Client: My target is a DUF2188 domain-containing protein from Arthrobacter, possibly just one domain of it: MAQTNVETFYEDMLWKTRREGSAQSIVVSTKRSEALKAGRLCAVRDCVDHVIRDMDGRFLYQNSYRDLPETY

The starting design is a 78-residue minibinder: NNSLYTPKQQKIFKLLQKLAEKNYGKVKKVYKKSGSFYALYDFLEKMFAKEFKKYGLSSKLANMITNELSDEFADKFN

Backbone model:
């Protein structure tokens, strides 16, 4: 029942946001800021973590909106 | 920054952003020398420590602010 985290990553010269493990991206953009913003909004809305990966696909950082009443 | 922060939290974010900007050369040097997001994060966390304590920020909120500012500065330096 726990929702899957959202991740923002770089692939094929584009910044993308998807549910972890999904083949389908929620957002695809040339601008990193747009993919990041979309990922944060999705993660807050669904109360899950937002995972940010660097251009090499490595984990960079993660913000958790799970059990975060002060943002609602 | 029109993030999901409250108005009070946005004020704190901008205050910390300005503090890091005042120390731009040191912040840049830490990142360029190490090439490490984590070295940058650690440096900023220590720089912000007094403000986190002063405003009584939760560890989660302090982490989120530090992540976002580290990301912002790293992006400028790349």

How does it sit?

Consultant: Mostly along its third helix. There, binder N67 hydrogen-bonds to the target's Q62 backbone and N63, while D71 pairs with target R32 and hydrogen-bonds to Y61. Binder K60 and M64 meet the end of the target's strand and the following loop, and E68 reaches R40. From the second helix, F37 and Y38 address the strand at L60 and Y61, and the binder's L4 rests on target V44. All structures and binding effects here are computed, not measured in a laboratory.

Client: The first variant is E68Q, at the glutamate that forms a salt bridge with target R40.

Consultant: Predicted affinity decreases. Q68 only grazes R40, though binder L4 now leans on that arginine. Losing the charge pairing is the likely cost. The starting design remains the incumbent, the best so far.

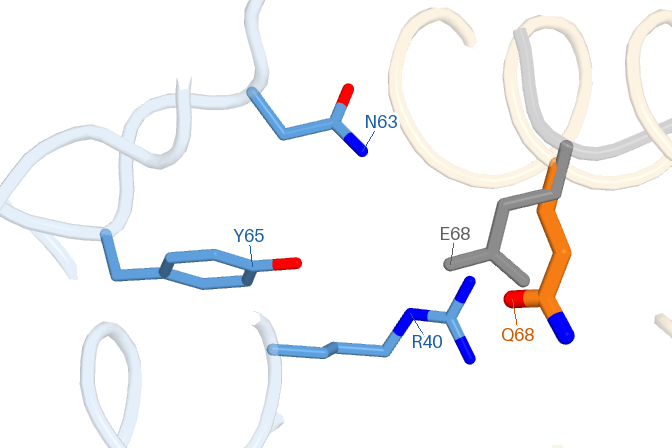
E68Q beside target R40, N63 and Y65, with the old side chain gray, the new one orange and target residues blue. The close-ups each come from a single predicted structure, whose polar contacts are dashed; the text goes by what most predictions agree on, which may be fewer bonds.

Client: What about F37I with N63T? Binder F37 lies against target L60 and Y61, while binder N63 only brushes target Q62 and N63.

Consultant: Predicted affinity decreases sharply, and no reliable binding arrangement emerges. Isoleucine may cover the strand less well than a flat ring, but the substitutions cannot be separated.

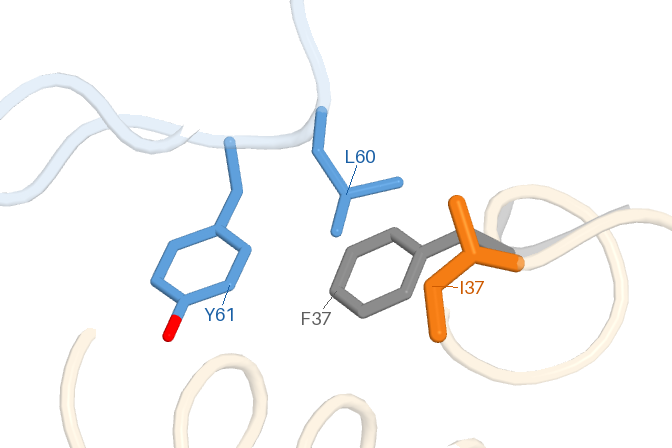
F37I near target L60 and Y61, with the variant laid onto the earlier pose.

Client: And N67W? That asparagine touches target Y61 and hydrogen-bonds to the Q62 backbone and N63.

Consultant: There is a large decrease in predicted affinity, with no trustworthy placement of the binder. Tryptophan probably overfills the site and cannot reproduce the small amide's hydrogen bonding.

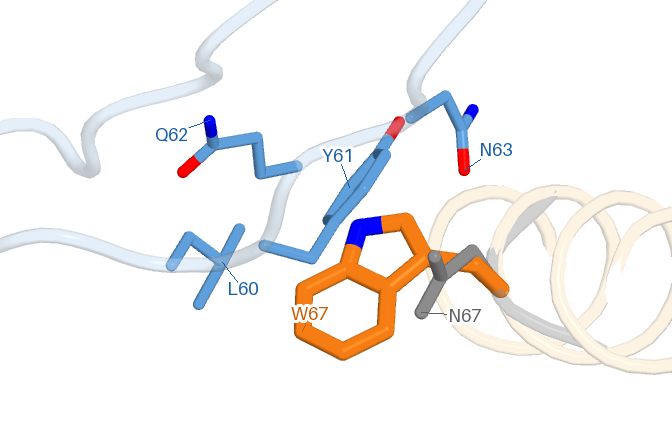
N67W overlaid on the earlier pose, beside target Y61, Q62 and N63.

Client: D75E changes a third-helix aspartate that hardly reaches target R32.

Consultant: Predicted affinity increases. E75 lies along R32 and forms a salt bridge with it, so the extra methylene seems to bring the charge within range. This variant becomes the incumbent.

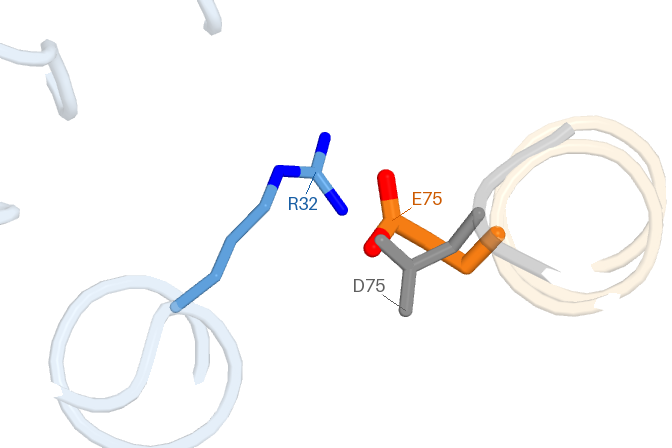
D75E and target R32.

Client: Now K60P, E68G and E75H together. K60 touches target S64 and hydrogen-bonds to the R66 backbone, E68 now only skims R40, N63 and Y65, and E75 pairs with R32.

Consultant: Predicted affinity decreases steeply, leaving no dependable pose. Proline and glycine can both destabilize a helix, and histidine removes an acid facing R32. Any of these could contribute.

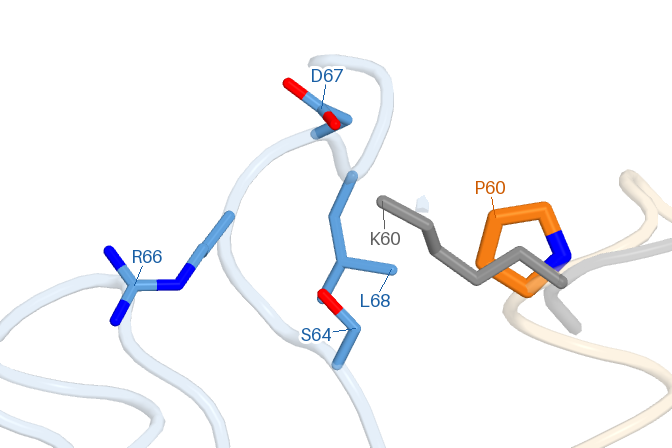
K60P with target S64, R66, D67 and L68.

Client: What does D71E do? The aspartate pairs with target R32, and both touches and hydrogen-bonds to Y61.

Consultant: It brings a large decrease in predicted affinity. Yet E71 keeps those interactions and adds contact with target L36, so the contacts do not explain the loss. The longer chain may fit less comfortably in this design.

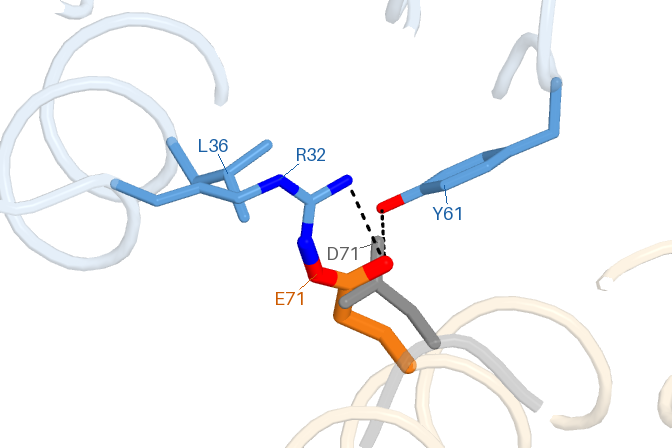
D71E among target R32, L36 and Y61.

Client: Suppose L4W accompanies D71Q. Binder L4 rests on target R40 and V44, and D71 holds R32 and Y61.

Consultant: Predicted affinity decreases markedly. W4 contacts target V44, Y65 and P69. Q71 touches L36 and Y61 but has neither the salt bridge nor the hydrogen bond. Binder K60 and N67 lose their bonds to the target backbone, while K60 and E68 gain salt bridges with target D67 and R40. Those gains apparently fail to compensate, though neither substitution can be blamed alone.

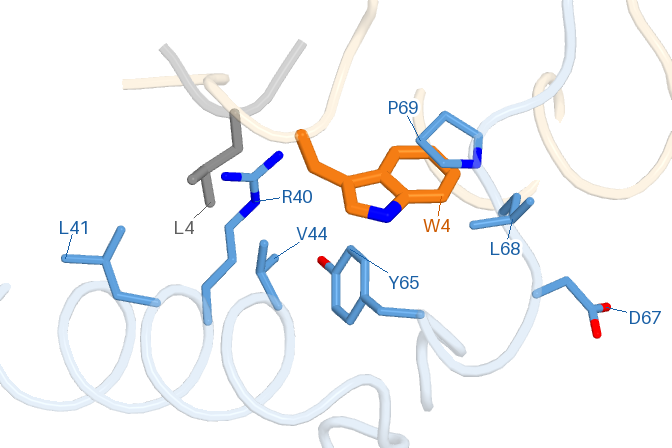
L4W near target R40, V44, Y65 and P69.

Client: How about K60Q, replacing the lysine that touches target S64 and bonds to the R66 backbone?

Consultant: Here predicted affinity decreases. Q60 bonds to the S64 backbone instead and lies against target L68. In this setting, that seems a poor trade for the R66 bond.

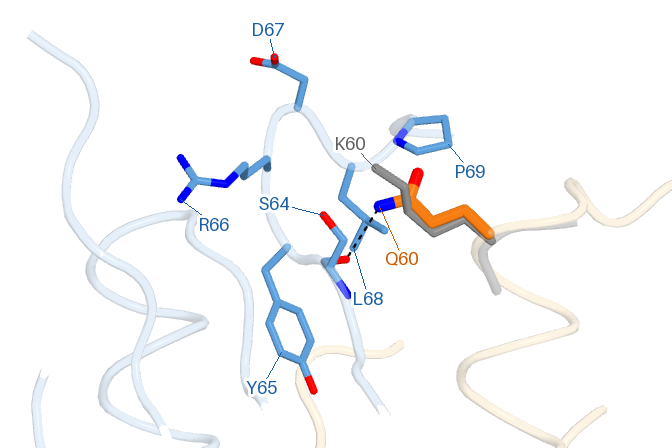
K60Q beside target S64, R66 and L68.

Client: Y38I replaces a second-helix tyrosine that touches target L60 and hydrogen-bonds to the backbone of F59 and L60.

Consultant: The result is a decrease in predicted affinity. I38 makes no lasting contact with the target, presumably because it is shorter and has no polar tip to offer the backbone.

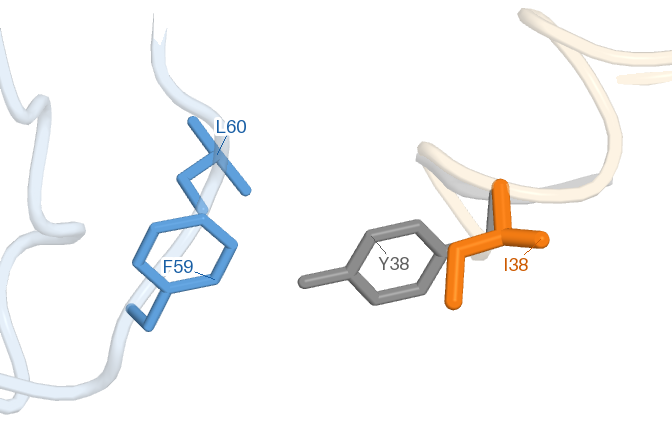
Y38I with target F59 and L60.

Client: And E75M, at the glutamate paired with target R32?

Consultant: Predicted affinity decreases. M75 lies against R32 and L36 without a salt bridge, and binder N67 loses its bond to the target's Q62 backbone. Nonpolar contact appears not to replace the charge.

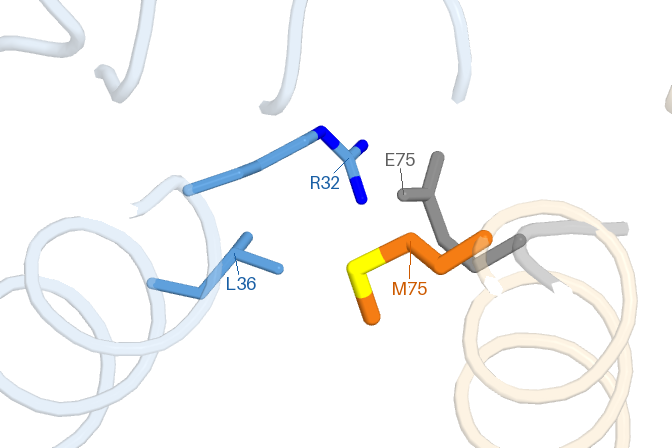
E75M beside target R32 and L36.

Client: D71I changes the aspartate that engages target R32 and Y61.

Consultant: Predicted affinity decreases greatly, and the binder finds no convincing position. Isoleucine can neither pair with arginine nor hydrogen-bond to tyrosine, which probably explains it.

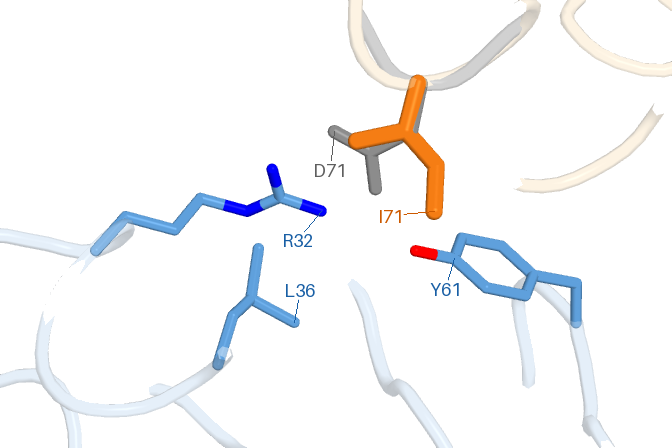
D71I laid onto the earlier pose, among target R32, L36 and Y61.

Client: Take Y38R, M64I and D71E together. Y38 bonds to the target's F59 and L60 backbone, M64 rests on target N63 and Y65, and D71 holds R32 and Y61.

Consultant: Predicted affinity increases, making this the incumbent. R38 keeps the L60 backbone bond, and I64 and E71 retain their predecessors' partners. Binder N63 takes over from N67 in bonding to the target's Q62 backbone, and E75 lets go of R32. Since D71E alone is unfavorable, Y38R, M64I or the combination presumably supplies the gain, but the contacts do not show how.

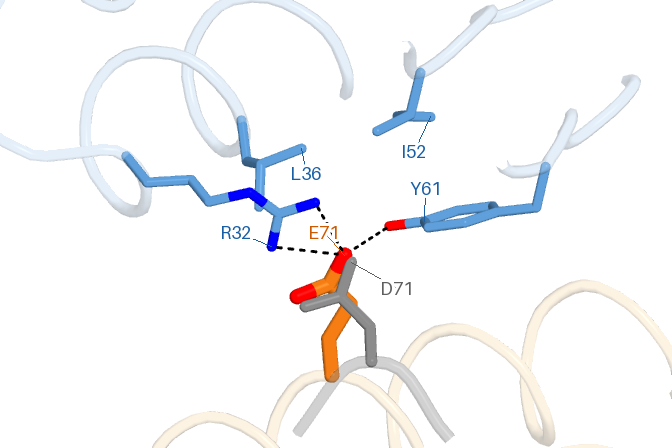
D71E with target R32, L36, I52 and Y61.

Client: Next come L4Y, F37L and N63E. Binder L4 touches target V44 and Y65, F37 covers L60 and Y61, and binder N63 bonds to the Q62 backbone.

Consultant: That combination decreases predicted affinity. Y4 adds target R40 and E71 picks up L36, but L37 keeps only Y61, and E63 merely brushes target N63. A glutamate side chain cannot normally donate a hydrogen bond as asparagine does. The weaker grip on the strand may outweigh the additions.

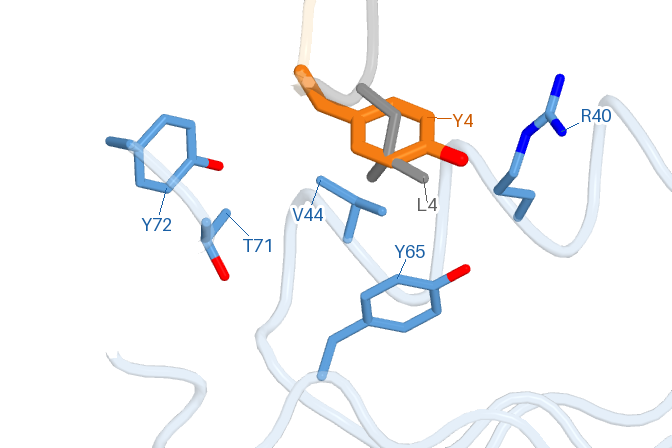
L4Y near target R40, V44 and Y65.

Client: What happens with E71R? That glutamate pairs with target R32 and hydrogen-bonds to Y61.

Consultant: Predicted affinity decreases drastically, with no credible pose. The substitution puts a long, positive side chain where an acid meets R32, so repulsion and crowding are likely causes.

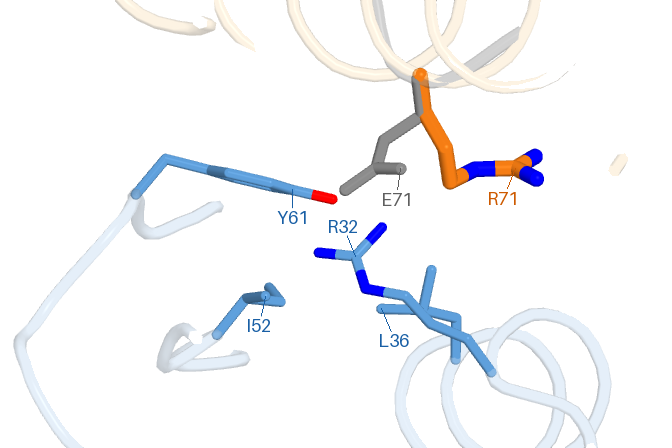
E71R superposed on the earlier pose, near target R32, L36 and Y61.

Client: Consider K60I with E68Q. K60 touches target S64 and L68 and bonds to the R66 backbone, while E68 only grazes R40 and Y65.

Consultant: Together they decrease predicted affinity. Q68 hydrogen-bonds to R40, but I60 scarcely reaches target S64 and D67. Losing the bond to the loop may matter, although E68Q is also unfavorable alone in the starting design.

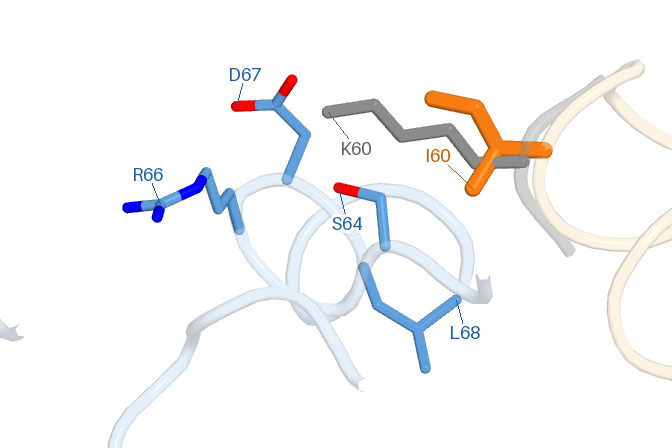
K60I beside target S64, R66, D67 and L68.

Client: And K60Q alone on this incumbent, where the lysine has those same contacts?

Consultant: This time predicted affinity increases, and the variant becomes the incumbent. Q60 bonds to the backbone of both S64 and R66 and touches L68. The backbone of binder S58 gains a bond to target E70, while R38 loses its bond to L60. Glutamine now keeps the R66 bond it lacked earlier, perhaps because the neighboring I64 alters the fit. A substitution's value can depend on its surroundings.

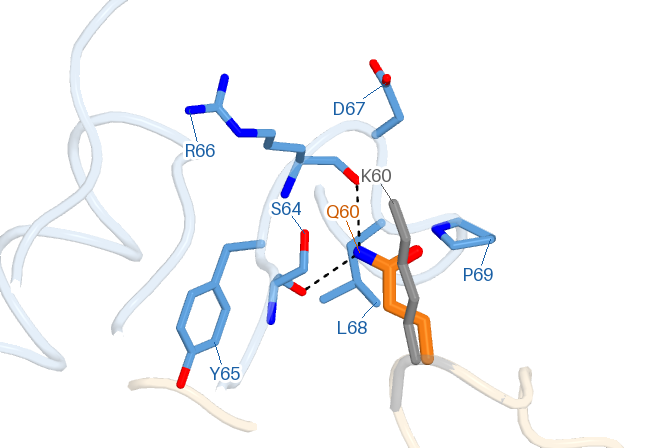
K60Q among target S64, R66 and L68.

Client: What of T6S with E71D? Binder T6, in a loop, has no persistent target contact. E71 pairs with R32, touches L36 and bonds to Y61.

Consultant: Predicted affinity increases, and both are carried forward. S6 also stays clear of the target. D71 holds R32 and Y61, and E75 regains its salt bridge with R32. The shorter acid plausibly helps both residues share that arginine, though T6S may contribute indirectly.

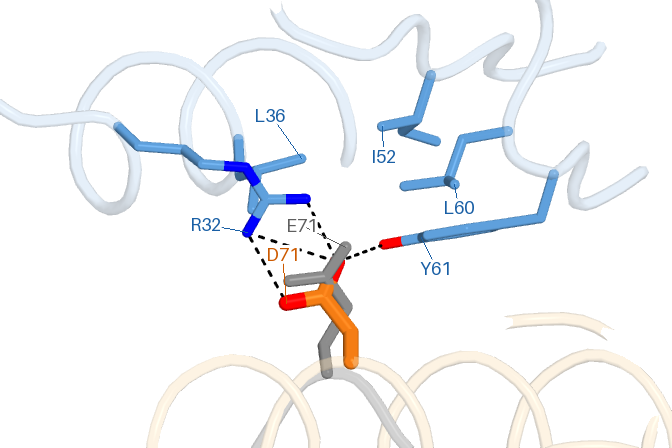
E71D with target R32, L36 and Y61.

Client: Try Q60I with N67D. Q60 bonds to the target's S64 and R66 backbone and touches L68. N67 touches Y61 and bonds to the Q62 backbone and target N63.

Consultant: Predicted affinity decreases substantially, and the binder shifts. I60 lies against target N63, Y65 and L68, while D67 turns to R32 and Y61. Binder F37 trades Y61 for R32, R38 pairs with target D54 but nears the like-charged R58, and binder N63 loses its Q62 bond. Removing both amides probably frees the helix from its alignment along the target backbone.

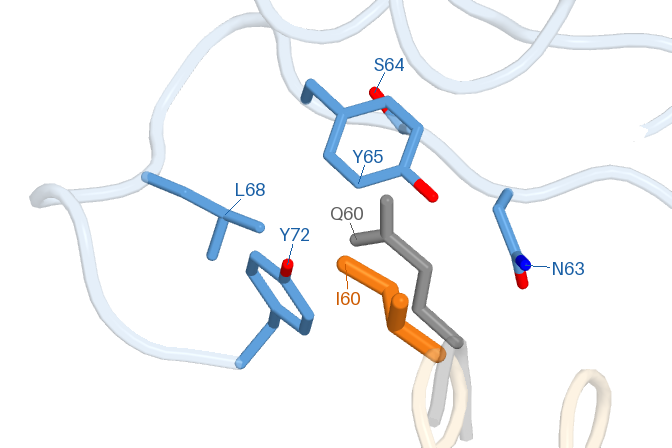
Q60I near target N63, Y65 and L68, with the old binder laid onto the new pose.

Client: And F37H with D71T? F37 covers target L60 and Y61, and D71 engages R32 and Y61.

Consultant: A large decrease in predicted affinity follows. H37 keeps both partners, but T71 retains only the Y61 hydrogen bond. Binder N67 loses its Q62 bond, S58 leaves target P69, and E75 no longer lies along R32. The missing acid is a reasonable suspect, though histidine may share responsibility.

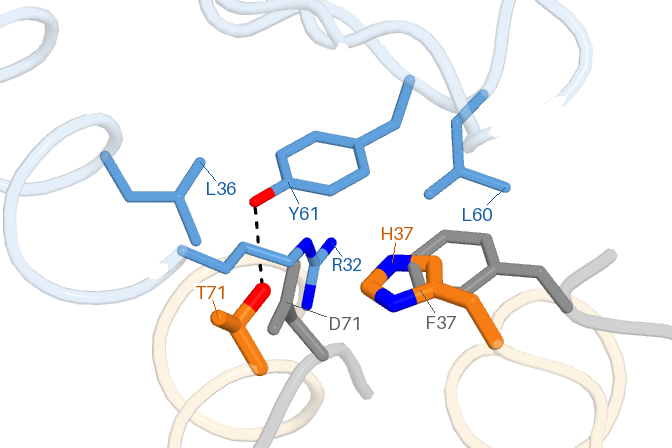
F37H and D71T with target R32, L36, L60 and Y61.

Client: Which design comes out best overall?

Consultant: The one carrying T6S, Y38R, K60Q, M64I and D75E, with aspartate restored at 71: NNSLYSPKQQKIFKLLQKLAEKNYGKVKKVYKKSGSFRALYDFLEKMFAKEFKKYGLSSQLANIITNELSDEFAEKFN

Its predicted affinity shows a large increase over the start, and its interface is modelled with confidence. Binder K8, I12 and L57 also gather around target Y72.

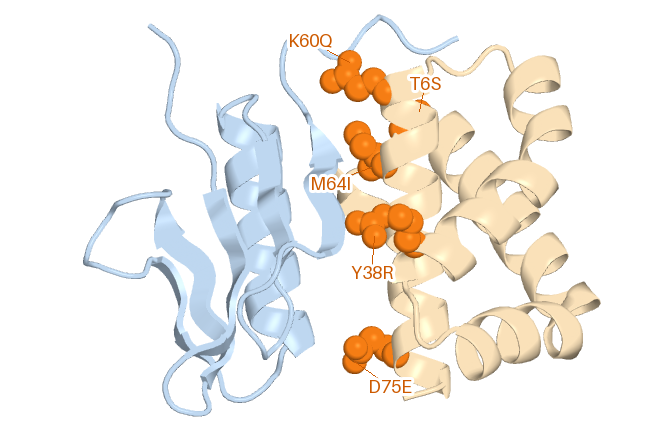
The final complex, with the target pale blue, the binder pale orange and side chains that differ from the start as orange spheres.

Client: So what does this target want from a binder?

Consultant: The predictions favor acids facing target R32: a short aspartate at binder position 71, which also bonds to Y61, and a longer glutamate at 75. Along the target's strand and loop they favor hydrogen-bonding amides, with asparagine at binder 63 and 67 and glutamine at 60, the last only once Y38R and M64I are present.

They also favor keeping phenylalanine at 37 over target L60 and Y61, and leucine at 4 by V44, though these are only changed alongside other positions. Isoleucine at 64 sits against target Y65, arginine or tyrosine fares better than isoleucine at 38, and glutamate is preferred to glutamine at 68, near R40.

They disfavor neutral or positive residues at 71, bulk at 67, and exchanging polar anchors for nonpolar contact. Proline and glycine in the third helix are also suspect. Extra contacts alone do not ensure higher predicted affinity.